# Side-chain requirements of an antibody Fv against a CENP-V/GFA domain

The target is a CENP-V/GFA domain-containing protein from Pezizales, or possibly one domain of it: MSQSLTGTCLCASIHFTLPPTPPIKTMACYCHDCRKNSGGPYQTNAMYPASSVEISDTRSTLKSYTIHNTSSGSPKEKLFCGECGCMLFTKPGHYKGEMVVVKTGMLDGDGMERLGLQAELFTRDRPGFCRPLEGCKQIETMPGK

The starting binder is an antibody Fv: VH: QVQLQQSRAELARPGASVKMSCKASGYDFDEYSIQWVKQRPGQALEWIGYIFALYDLEKNNQKFKDKATLTADKSSSTAYMQLSSLTSDDSAVYYCARFYSKDEYWGQGTTLTVSS VL: DIVLTQSPAILSVTPGDSVSLSCRASQSIKSNLHWYQQRSHESPRLLITYASERASGIPSRFSGNGSGTDFTLNINSVETEDFGMYFCQQSKKSLMTFGGGTKLEIK

Backbone model:
């Protein structure tokens, strides 16, 4: 059994623990929302059932912002630390709140490397200075589209 | 085609237990939960809970915590619900469902009748 | 728990009429409101998700609007196949709840 991974925001007010079970999916996303949210060319993600991710937020610094008018028609909820600004999670509306997408840059230690990446999404939006990640499935938009 | 096929109608006596099934096909069973919903005759729908087979992760409405036990078998792509300590209030149609955005799928329902 | 109150309980109309069904939440659920149709002896069928987005295969005569606590399902030019029960459902909280329903019946 894998040891459970943990993550924290920069100010350490929010801490989370991932289940020992592997994530449903891991991916890098080049879509415009993901670029704005990460401040880089893509966001690295791991998808889990929301109830499987344990979040500690005793100072109530975790805030939410709802992204409306998405191309999918389902709103997305972005969850971030109100003290340091780190975005830790998104909750896609596709699953009626049952899933959480963990921003793997928030993982402690070597957690990001241990989870790895299975696919790149929205590769049609990849900036010219980025190369495809070797070993990742290349998907122009989203799986099943 | 995505399809959820539920087990046959059940007749039970008070105090007994029943276990009903929901067999999924046409999609990757491990990527979705199976939802369970109760509907008594002429009444509204009531959410019971869900099961994520890959994680063996059950989440129940607290109202059903001691009534319903949700399990799944990944190898057969089948979800199960066991209802225990049956009473006449448990007489209902029970549905399984898979939620995803604009594409929801529901089973045909399993009718449970509890009579003395 | 988030309580959803639907009105009217019964709505009697003639085919061709246009109607509006109401769902009110006991607290803000933003746009986390979904509409279902259930015909006699059938499973529920998703009509509208997230207040205003039609589910796959749903005719354009069905539309939804609202946010916060007040939501409306509109049916333009009711057809005979539209008679039955209509339920709203919220997904804002992990404890999903349904409204009590509105019966749409022929006048």
């Amino acid at each position: 059994m894998s040891q459970s991974l943990t993550g924290t925001c920069l100010c350490a007010s929010i801490h989370f623990t991932l289940p020992p079970t592997p994530p449903i999916k891991t991916m890098a996303c080049y879509c415009h929302d993901c670029r704005k949210n990460s401040g880089g060319p893509y966001q690295t993600n791991a998808m889990y059932p929301a109830s499987s991710v344990e979040i500690s937020d005793t100072r109530s610094t975790l805030k939410s912002y709802t992204i409306h008018n998405t191309s999918s028609g389902s709103p997305k909820e972005k969850l971030f630390c109100g003290e340091c600004g780190c975005m830790l999670f998104t909750k896609p509306g596709h699953y009626k709140g049952e899933m959480v997408v963990v921003k793997t840059g928030m993982l402690d230690g070597d957690g990001m490397e241990r989870l790895g990446l299975q696919a790149e999404l929205f590769t049609r939006d990849r900036p010219g200075f980025c190369r495809p990640l070797e070993g990742c499935k290349q998907i122009e938009t989203m799986p099943g589209k | 085609q995505v399809q959820l096929q539920q087990s046959r109608a059940e007749l039970a006596r008070p105090g007994a237990s029943v276990k009903m099934s929901c067999k999924a096909s046409g999609y990757d069973f491990d990527e979705y939960s199976i939802q369970w919903v109760k509907q008594r005759p002429g009444q509204a729908l009531e959410w019971i809970g869900y099961i994520f087979a890959l994680y063996d992760l059950e989440k129940n409405n607290q109202k059903f915590k001691d009534k319903a036990t949700l399990t799944a078998d990944k190898s057969s792509s089948t979800a199960y619900m066991q209802l225990s300590s049956l009473t006449s209030d448990d007489s209902a149609v029970y549905y399984c469902a898979r939620f995803y955005s604009k594409d929801e799928y529901w089973g045909q329902g399993t009718t449970l009748t509890v009579s003395s | 728990d988030i309580v959803l109150t639907q009105s009217p309980a019964i709505l009697s109309v003639t085919p061709g009429d246009s109607v509006s069904l109401s769902c009110r939440a006991s607290q803000s659920i933003k746009s986390n409101l979904h509409w279902y149709q259930q015909r006699s002896h059938e499973s529920p069928r998703l009509l509208i998700t997230y207040a205003s987005e039609r589910a796959s295969g749903i005719p354009s005569r069905f539309s939804g609007n609202g946010s916060g606590t007040d939501f409306t399902l509109n049916i333009n030019s009711v057809e005979t196949e539209d008679f039955g029960m209509y339920f709203c459902q919220q997904s804002k909280k992990s404890l999903m709840t349904f409204g009590g329903g509105t019966k749409l019946e022929i006048k």

The site is mostly loop. On one side, target Lys96 is surrounded by both antibody chains, with His94, Tyr95 and Glu98 contacted alongside it. On the other, CDR-H2 covers target Thr21, Ile24, Tyr48, Pro49 and Met99.

Binder residues are marked HC (heavy chain) or LC (light chain), and unmarked residues belong to the target. Numbering is sequential along each chain and follows no antibody scheme. All structures and outcomes here are computed predictions, plausible but untested by experiment. Each variant is compared with its parent, the best design so far.

## 1. LC Ser91→Ile

LC Ser91, in CDR-L3, lies against Lys96. With isoleucine, predicted binding is greatly reduced. No reliable pose emerges, so the cause is uncertain, but a side chain that branches close to the backbone may crowd the lysine.

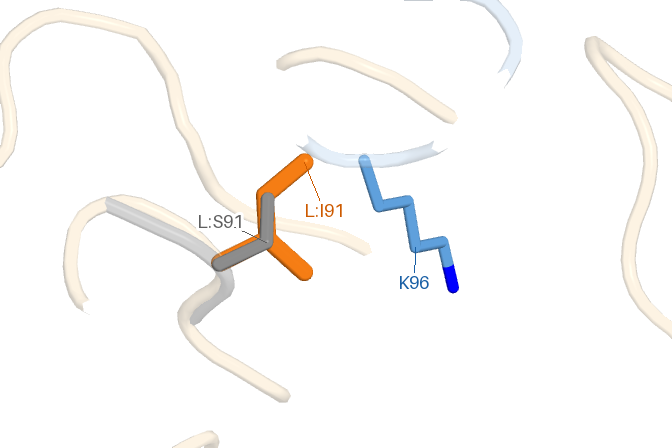
LC Ser91→Ile overlaid on the parent's pose, with the old side chain gray, the new one orange and target Lys96 blue. The close-ups each come from a single predicted structure, whose polar contacts are dashed; the discussion ignores those that don't recur across predictions.

## 2. HC Glu104→Asp

HC Glu104, in CDR-H3, forms a salt bridge with Lys96. The variant ranks far lower and cannot be placed with confidence. Aspartate keeps the charge but is one methylene shorter, which suggests that reach matters here.

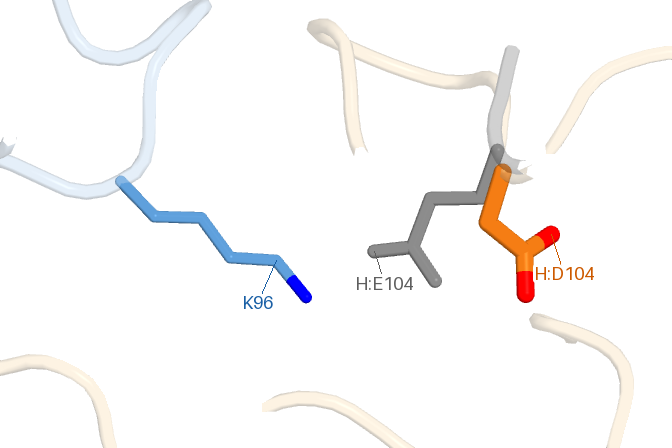
HC Glu104→Asp overlaid on the parent's pose, beside target Lys96.

## 3. HC Tyr100→Leu + LC Ser91→Tyr

HC Tyr100, in CDR-H3, rests on His94 and Tyr95, while LC Ser91 meets Lys96. Predicted binding is essentially unchanged, and the parent is retained.

The leucine keeps both contacts and the new tyrosine touches Lys96 and Gly97. Packing is lost between HC Tyr50 and Glu98 and between HC Phe99 and Lys96, so gains and losses may cancel. Since tyrosine fits at LC 91, bulk alone is unlikely to explain variant 1.

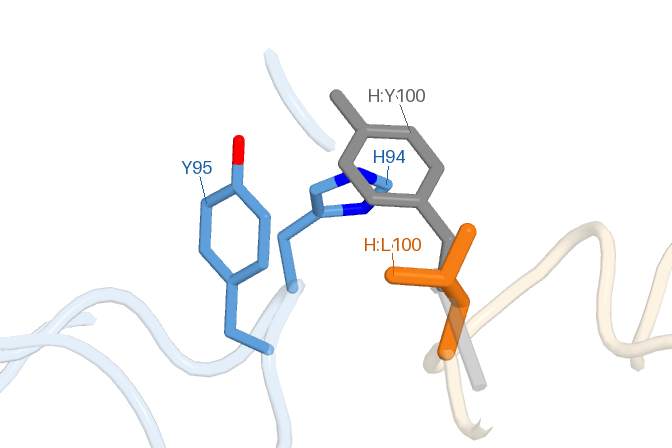
HC Tyr100→Leu with target His94 and Tyr95.

## 4. HC Ser33→Gly

In CDR-H1, HC Ser33 hydrogen-bonds to Glu98. Removing its side chain is predicted to weaken binding. Glycine makes no lasting contact, and new packing elsewhere (HC Glu31 with Lys25, HC Phe52 with Glu98) apparently cannot replace a polar partner for the carboxylate.

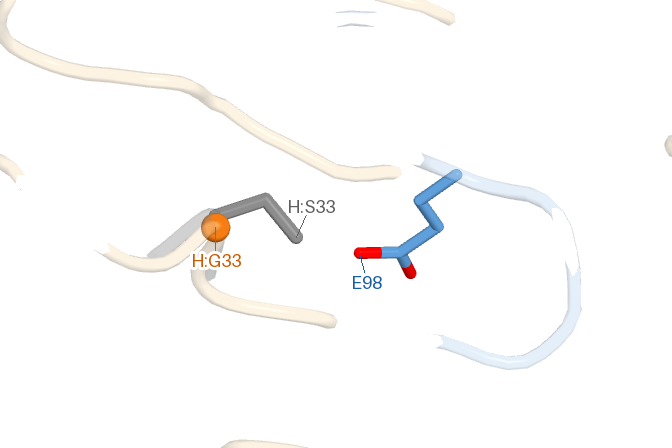
HC Ser33→Gly with target Glu98.

## 5. HC Phe52→Ile

The ring of HC Phe52, in CDR-H2, sits against Pro49 and Met99. Predicted affinity decreases sharply, leaving no dependable pose. Isoleucine is also hydrophobic, so the patch probably needs the ring's flat shape or length.

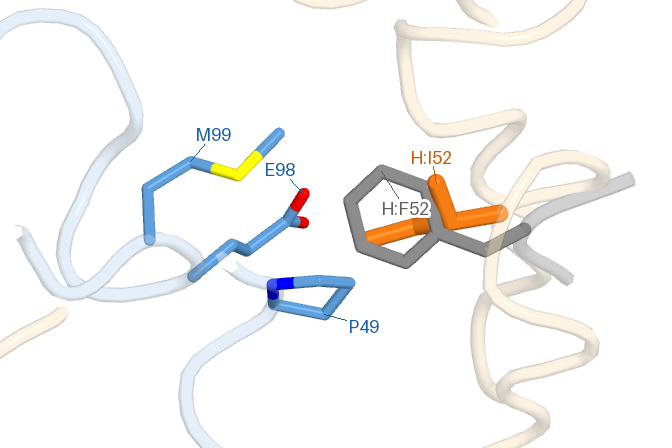
HC Phe52→Ile overlaid on the parent's pose, with target Pro49, Glu98 and Met99.

## 6. HC Tyr100→Leu + HC Ser101→Ala

HC Tyr100 contacts His94 and Tyr95. Its neighbor HC Ser101 hydrogen-bonds to Ser74 and holds His94 through packing and a backbone-to-backbone hydrogen bond. Predicted binding is improved, and this variant becomes the parent.

The His94 and Tyr95 contacts persist, but the Ser74 bond disappears, as do the contacts of HC Phe99 and LC Gln89 with Lys96. These losses do not explain the gain. Compact nonpolar side chains may suit this loop, although neither mutation is tested alone.

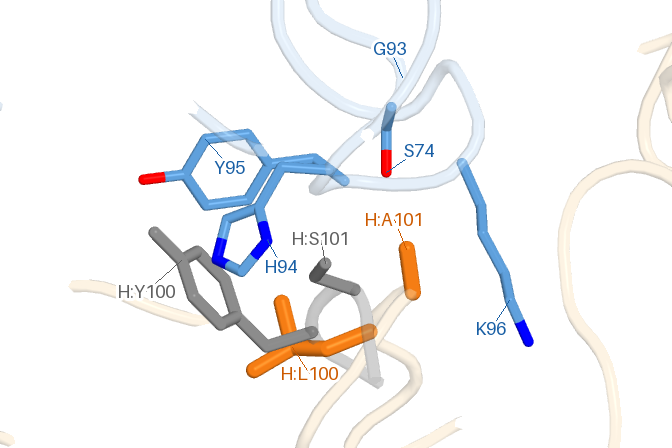
HC Tyr100→Leu + HC Ser101→Ala with target Ser74 and Gly93 to Lys96.

## 7. HC Phe52→Met + HC Leu100→Phe

In the new parent, HC Phe52 touches Ile24, Pro49 and Met99, and HC Leu100 touches His94 and Tyr95. The pair ranks far lower, with no trustworthy pose. Because HC 100 has already accommodated an aromatic residue, loss of the HC 52 ring is the likelier cause, though it is not isolated.

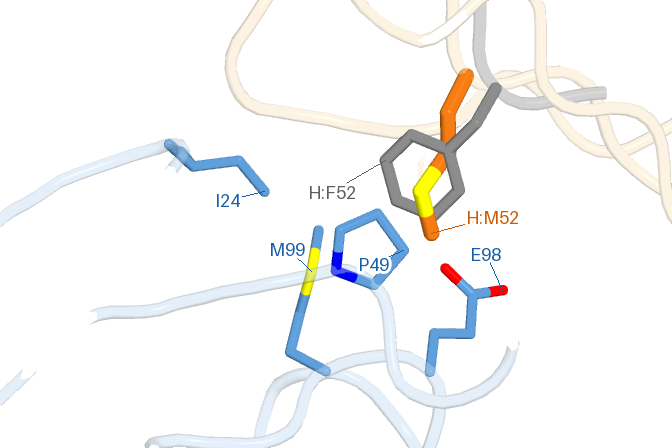
HC Phe52→Met with target Ile24, Pro49, Glu98 and Met99.

## 8. HC Ser33→Gly + HC Gln35→Arg + HC Tyr55→Gln + HC Ala101→Tyr

HC Ser33 and HC Gln35 both hydrogen-bond to Glu98, and HC Ala101 holds His94. HC Tyr55, in CDR-H2, lies among Pro19, Thr21, Ile24, Tyr48 and Pro49 and bonds to the backbone of Pro22 and Ile24. Together the mutations reduce predicted binding.

HC Arg35 forms a salt bridge with Glu98, which HC Gly33 only grazes, and HC Tyr101 adds contacts with Gly73 and Ser74. However, HC Gln55 retains only Pro22 and Pro49, and LC Tyr36 loses its hydrogen bond to Lys96. The lost contacts plausibly outweigh the new ones.

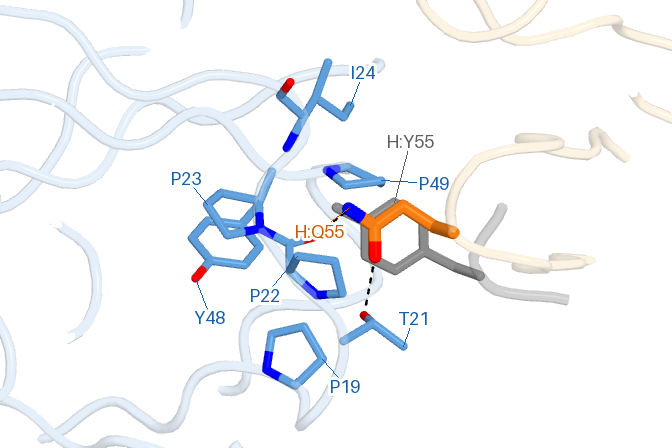
HC Tyr55→Gln with target Pro19, Thr21 to Ile24, Tyr48 and Pro49.

## 9. HC Glu31→Arg + HC Tyr55→Ser

HC Glu31, in CDR-H1, leans on Ile24, part of the patch that HC Tyr55 covers. Predicted affinity decreases. The arginine keeps that contact and adds a hydrogen bond to the Ile24 backbone, while LC Lys30 gains one to Ser64. The serine, however, reaches only Thr21. As in variant 8, added polar contacts seem a poor exchange for the tyrosine's broad packing.

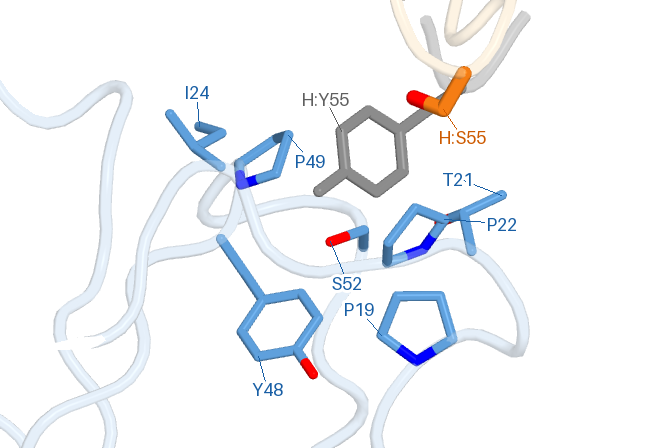
HC Tyr55→Ser with target residues including Thr21, Pro22, Ile24, Tyr48 and Pro49.

## 10. HC Gln35→Tyr

The amide of HC Gln35, in CDR-H1, donates a hydrogen bond to Glu98. Tyrosine is predicted to weaken binding greatly. It touches Glu98 without bonding to it, and both HC Glu31 and HC Tyr55 lose hold of Ile24. The rigid ring may displace the target enough to disturb the other side of the interface.

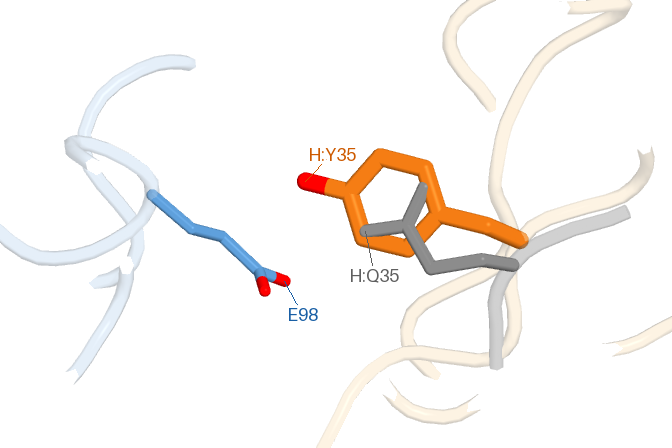
HC Gln35→Tyr with target Glu98.

## 11. LC Met96→Arg

LC Met96, in CDR-L3, makes only marginal contact with target Lys96. This variant ranks higher, and the mutation is carried forward.

The arginine hydrogen-bonds to the Lys96 backbone and forms a salt bridge with Glu98, while LC Tyr50 gains packing against Lys96. A long, positively charged donor probably suits the neighboring carbonyl and carboxylate, which methionine cannot satisfy.

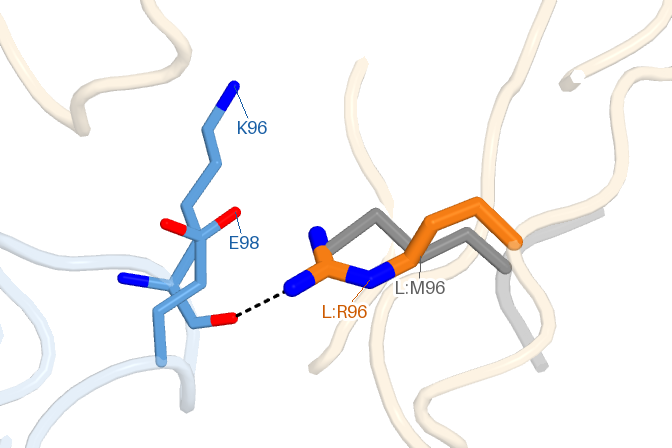
LC Met96→Arg with target Lys96 and Glu98.

## 12. HC Tyr32→Phe + HC Phe99→Asn + LC Thr49→Asp + LC Tyr50→Gln

HC Tyr32 rests on Tyr95, while HC Phe99 and framework residue LC Thr49 just brush Lys96. LC Tyr50, in CDR-L2, spans Ser74, Pro75, Gly93 and Lys96 and bonds to the Gly93 backbone. Predicted binding is severely reduced, and the pose is uncertain. Removing LC Tyr50 puts the most contact at risk, but the four effects cannot be separated.

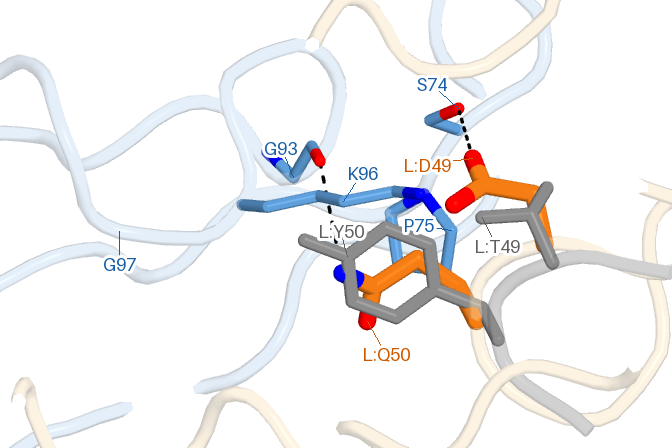
LC Thr49→Asp + LC Tyr50→Gln with target Ser74, Pro75, Gly93, Lys96 and Gly97.

## 13. HC Glu104→Asp

HC Glu104 still pairs with Lys96 in a parent that now carries HC Leu100, HC Ala101 and LC Arg96. Aspartate ranks lower, though the setback is smaller than in variant 2. This time the salt bridge is retained, so its mere presence does not explain the ranking. The shorter side chain may form it with poorer geometry.

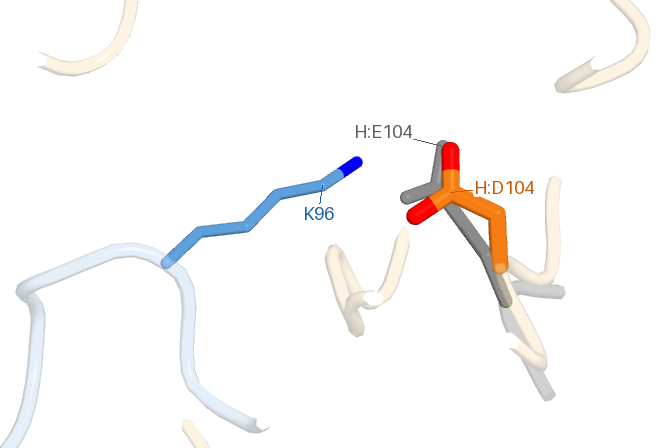
HC Glu104→Asp with target Lys96.

## 14. HC Phe52→Asn + HC Leu54→Lys

HC Phe52 covers Pro49 and Met99, and nearby HC Leu54 skims Thr21 and Ile24. A large decrease in predicted affinity follows, without a well-defined complex. A small polar amide is probably a poor match for proline and methionine, consistent with earlier HC 52 variants, although the lysine may also contribute.

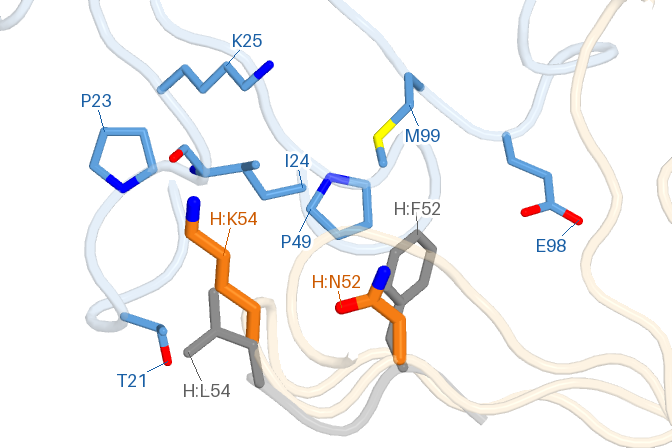
HC Phe52→Asn + HC Leu54→Lys overlaid on the parent's pose, with target residues including Thr21, Ile24, Pro49 and Met99.

## 15. HC Leu54→Arg + HC Glu58→Ile + LC Ser31→Thr + LC Arg54→Leu

HC Leu54 lies at the edge of Thr21 and Ile24. HC Glu58 (CDR-H2), LC Ser31 (CDR-L1) and LC Arg54 (CDR-L2) have no persistent target contact. The combination is predicted to strengthen binding, and all four mutations pass into the parent.

HC Arg54 lies along Thr21 and Ile24 and hydrogen-bonds to the backbone of Pro22 and Pro23. LC Thr31 scarcely reaches Pro75, the other two stay clear of the target, and HC Glu31 loses a salt bridge with Lys25. Arginine's ability to bond to adjacent carbonyls is the most visible explanation, but no variant isolates it.

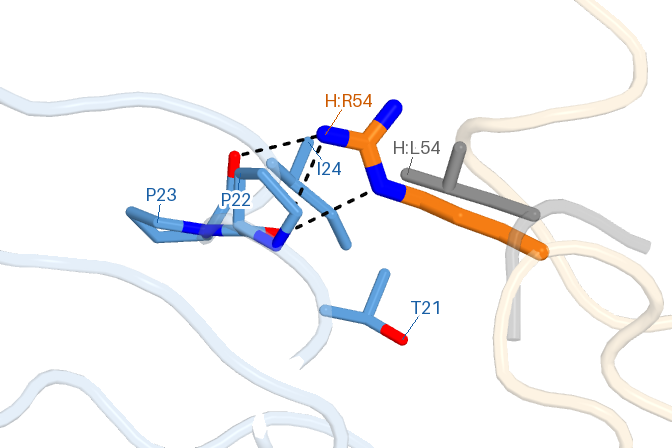
HC Leu54→Arg with target Thr21, Pro22, Pro23 and Ile24.

## 16. HC Tyr50→Asn + HC Phe52→Tyr + HC Ala101→Gly + HC Lys102→Met

HC Tyr50 hydrogen-bonds to Ser51, and HC Phe52 contacts Ile24, Pro49 and Met99. HC Ala101 holds His94, while HC Lys102 lightly touches Ser72 to Ser74. The variant ranks far below its parent.

HC Asn50 loses Ser51, and HC Tyr52 loses Ile24. HC Gly101 keeps the backbone bond to His94 and adds one to Lys96 but gives up its packing, while HC Met102 meets Gly73. Elsewhere, HC Arg54 loses its bond to Pro22, HC Tyr55 its contact with Tyr48, and HC Leu100 its backbone bond to Lys96. The pattern suggests a loosened CDR-H2 without identifying one cause.

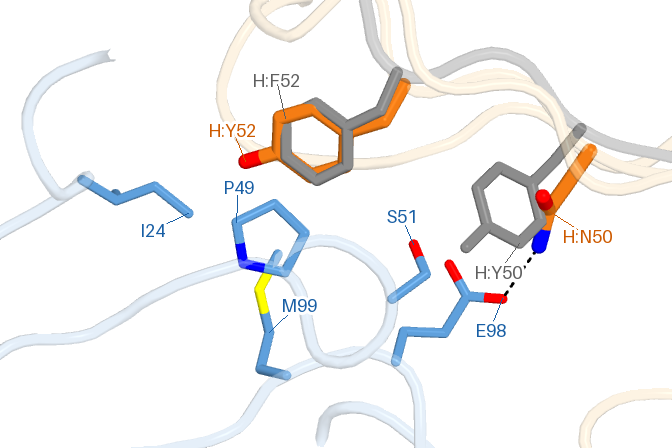
HC Tyr50→Asn + HC Phe52→Tyr with target Ile24, Pro49, Ser51, Glu98 and Met99.

## The final design and what the predictions favor

The best design overall is variant 15: VH: QVQLQQSRAELARPGASVKMSCKASGYDFDEYSIQWVKQRPGQALEWIGYIFARYDLIKNNQKFKDKATLTADKSSSTAYMQLSSLTSDDSAVYYCARFLAKDEYWGQGTTLTVSS VL: DIVLTQSPAILSVTPGDSVSLSCRASQSIKTNLHWYQQRSHESPRLLITYASELASGIPSRFSGNGSGTDFTLNINSVETEDFGMYFCQQSKKSLRTFGGGTKLEIK

It ranks far above the start and has a confidently modelled interface. It carries HC Tyr100→Leu + HC Ser101→Ala from variant 6, LC Met96→Arg from variant 11, and HC Leu54→Arg + HC Glu58→Ile + LC Ser31→Thr + LC Arg54→Leu.

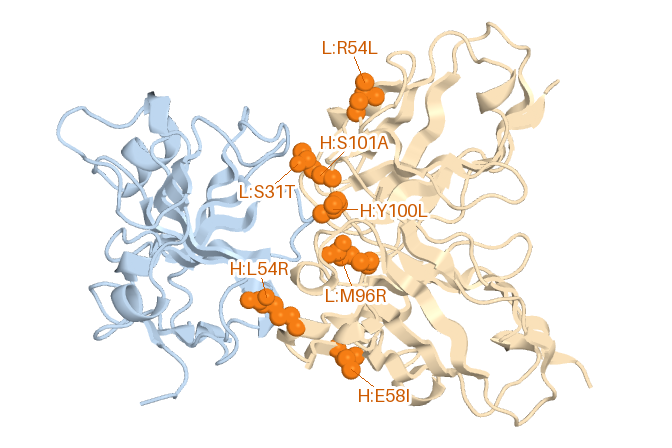
The final complex, with the target pale blue, the binder pale orange and side chains that differ from the start as orange spheres.

Around Lys96, the predictions favor a long acidic side chain, glutamate, at HC 104, supported by LC His34, LC Tyr36 and LC Tyr50. Near Glu98 they favor hydrogen-bond donors: serine at HC 33, glutamine at HC 35 and arginine at LC 96. Of these, only the serine bonds steadily to Glu98 in the final model, where the arginine holds the Lys96 backbone. His94 and Tyr95 suit leucine and alanine together at HC 100 and 101, alongside HC Tyr32.

On the Ile24 and Pro49 side, the predictions favor phenylalanine at HC 52 for packing, tyrosine at HC 55 for packing and backbone hydrogen bonds, and probably arginine at HC 54 for the proline carbonyls.

They disfavor shortening HC Glu104, removing the HC Ser33 side chain, and placing tyrosine at HC 35 or isoleucine at LC 91. Every variant that replaces HC Phe52, HC Tyr55 or either chain's Tyr50 also ranks lower, although most carry other mutations. Overall, the predictions favor keeping these aromatic contacts and adding long hydrogen-bond donors where the binder only just reaches the target.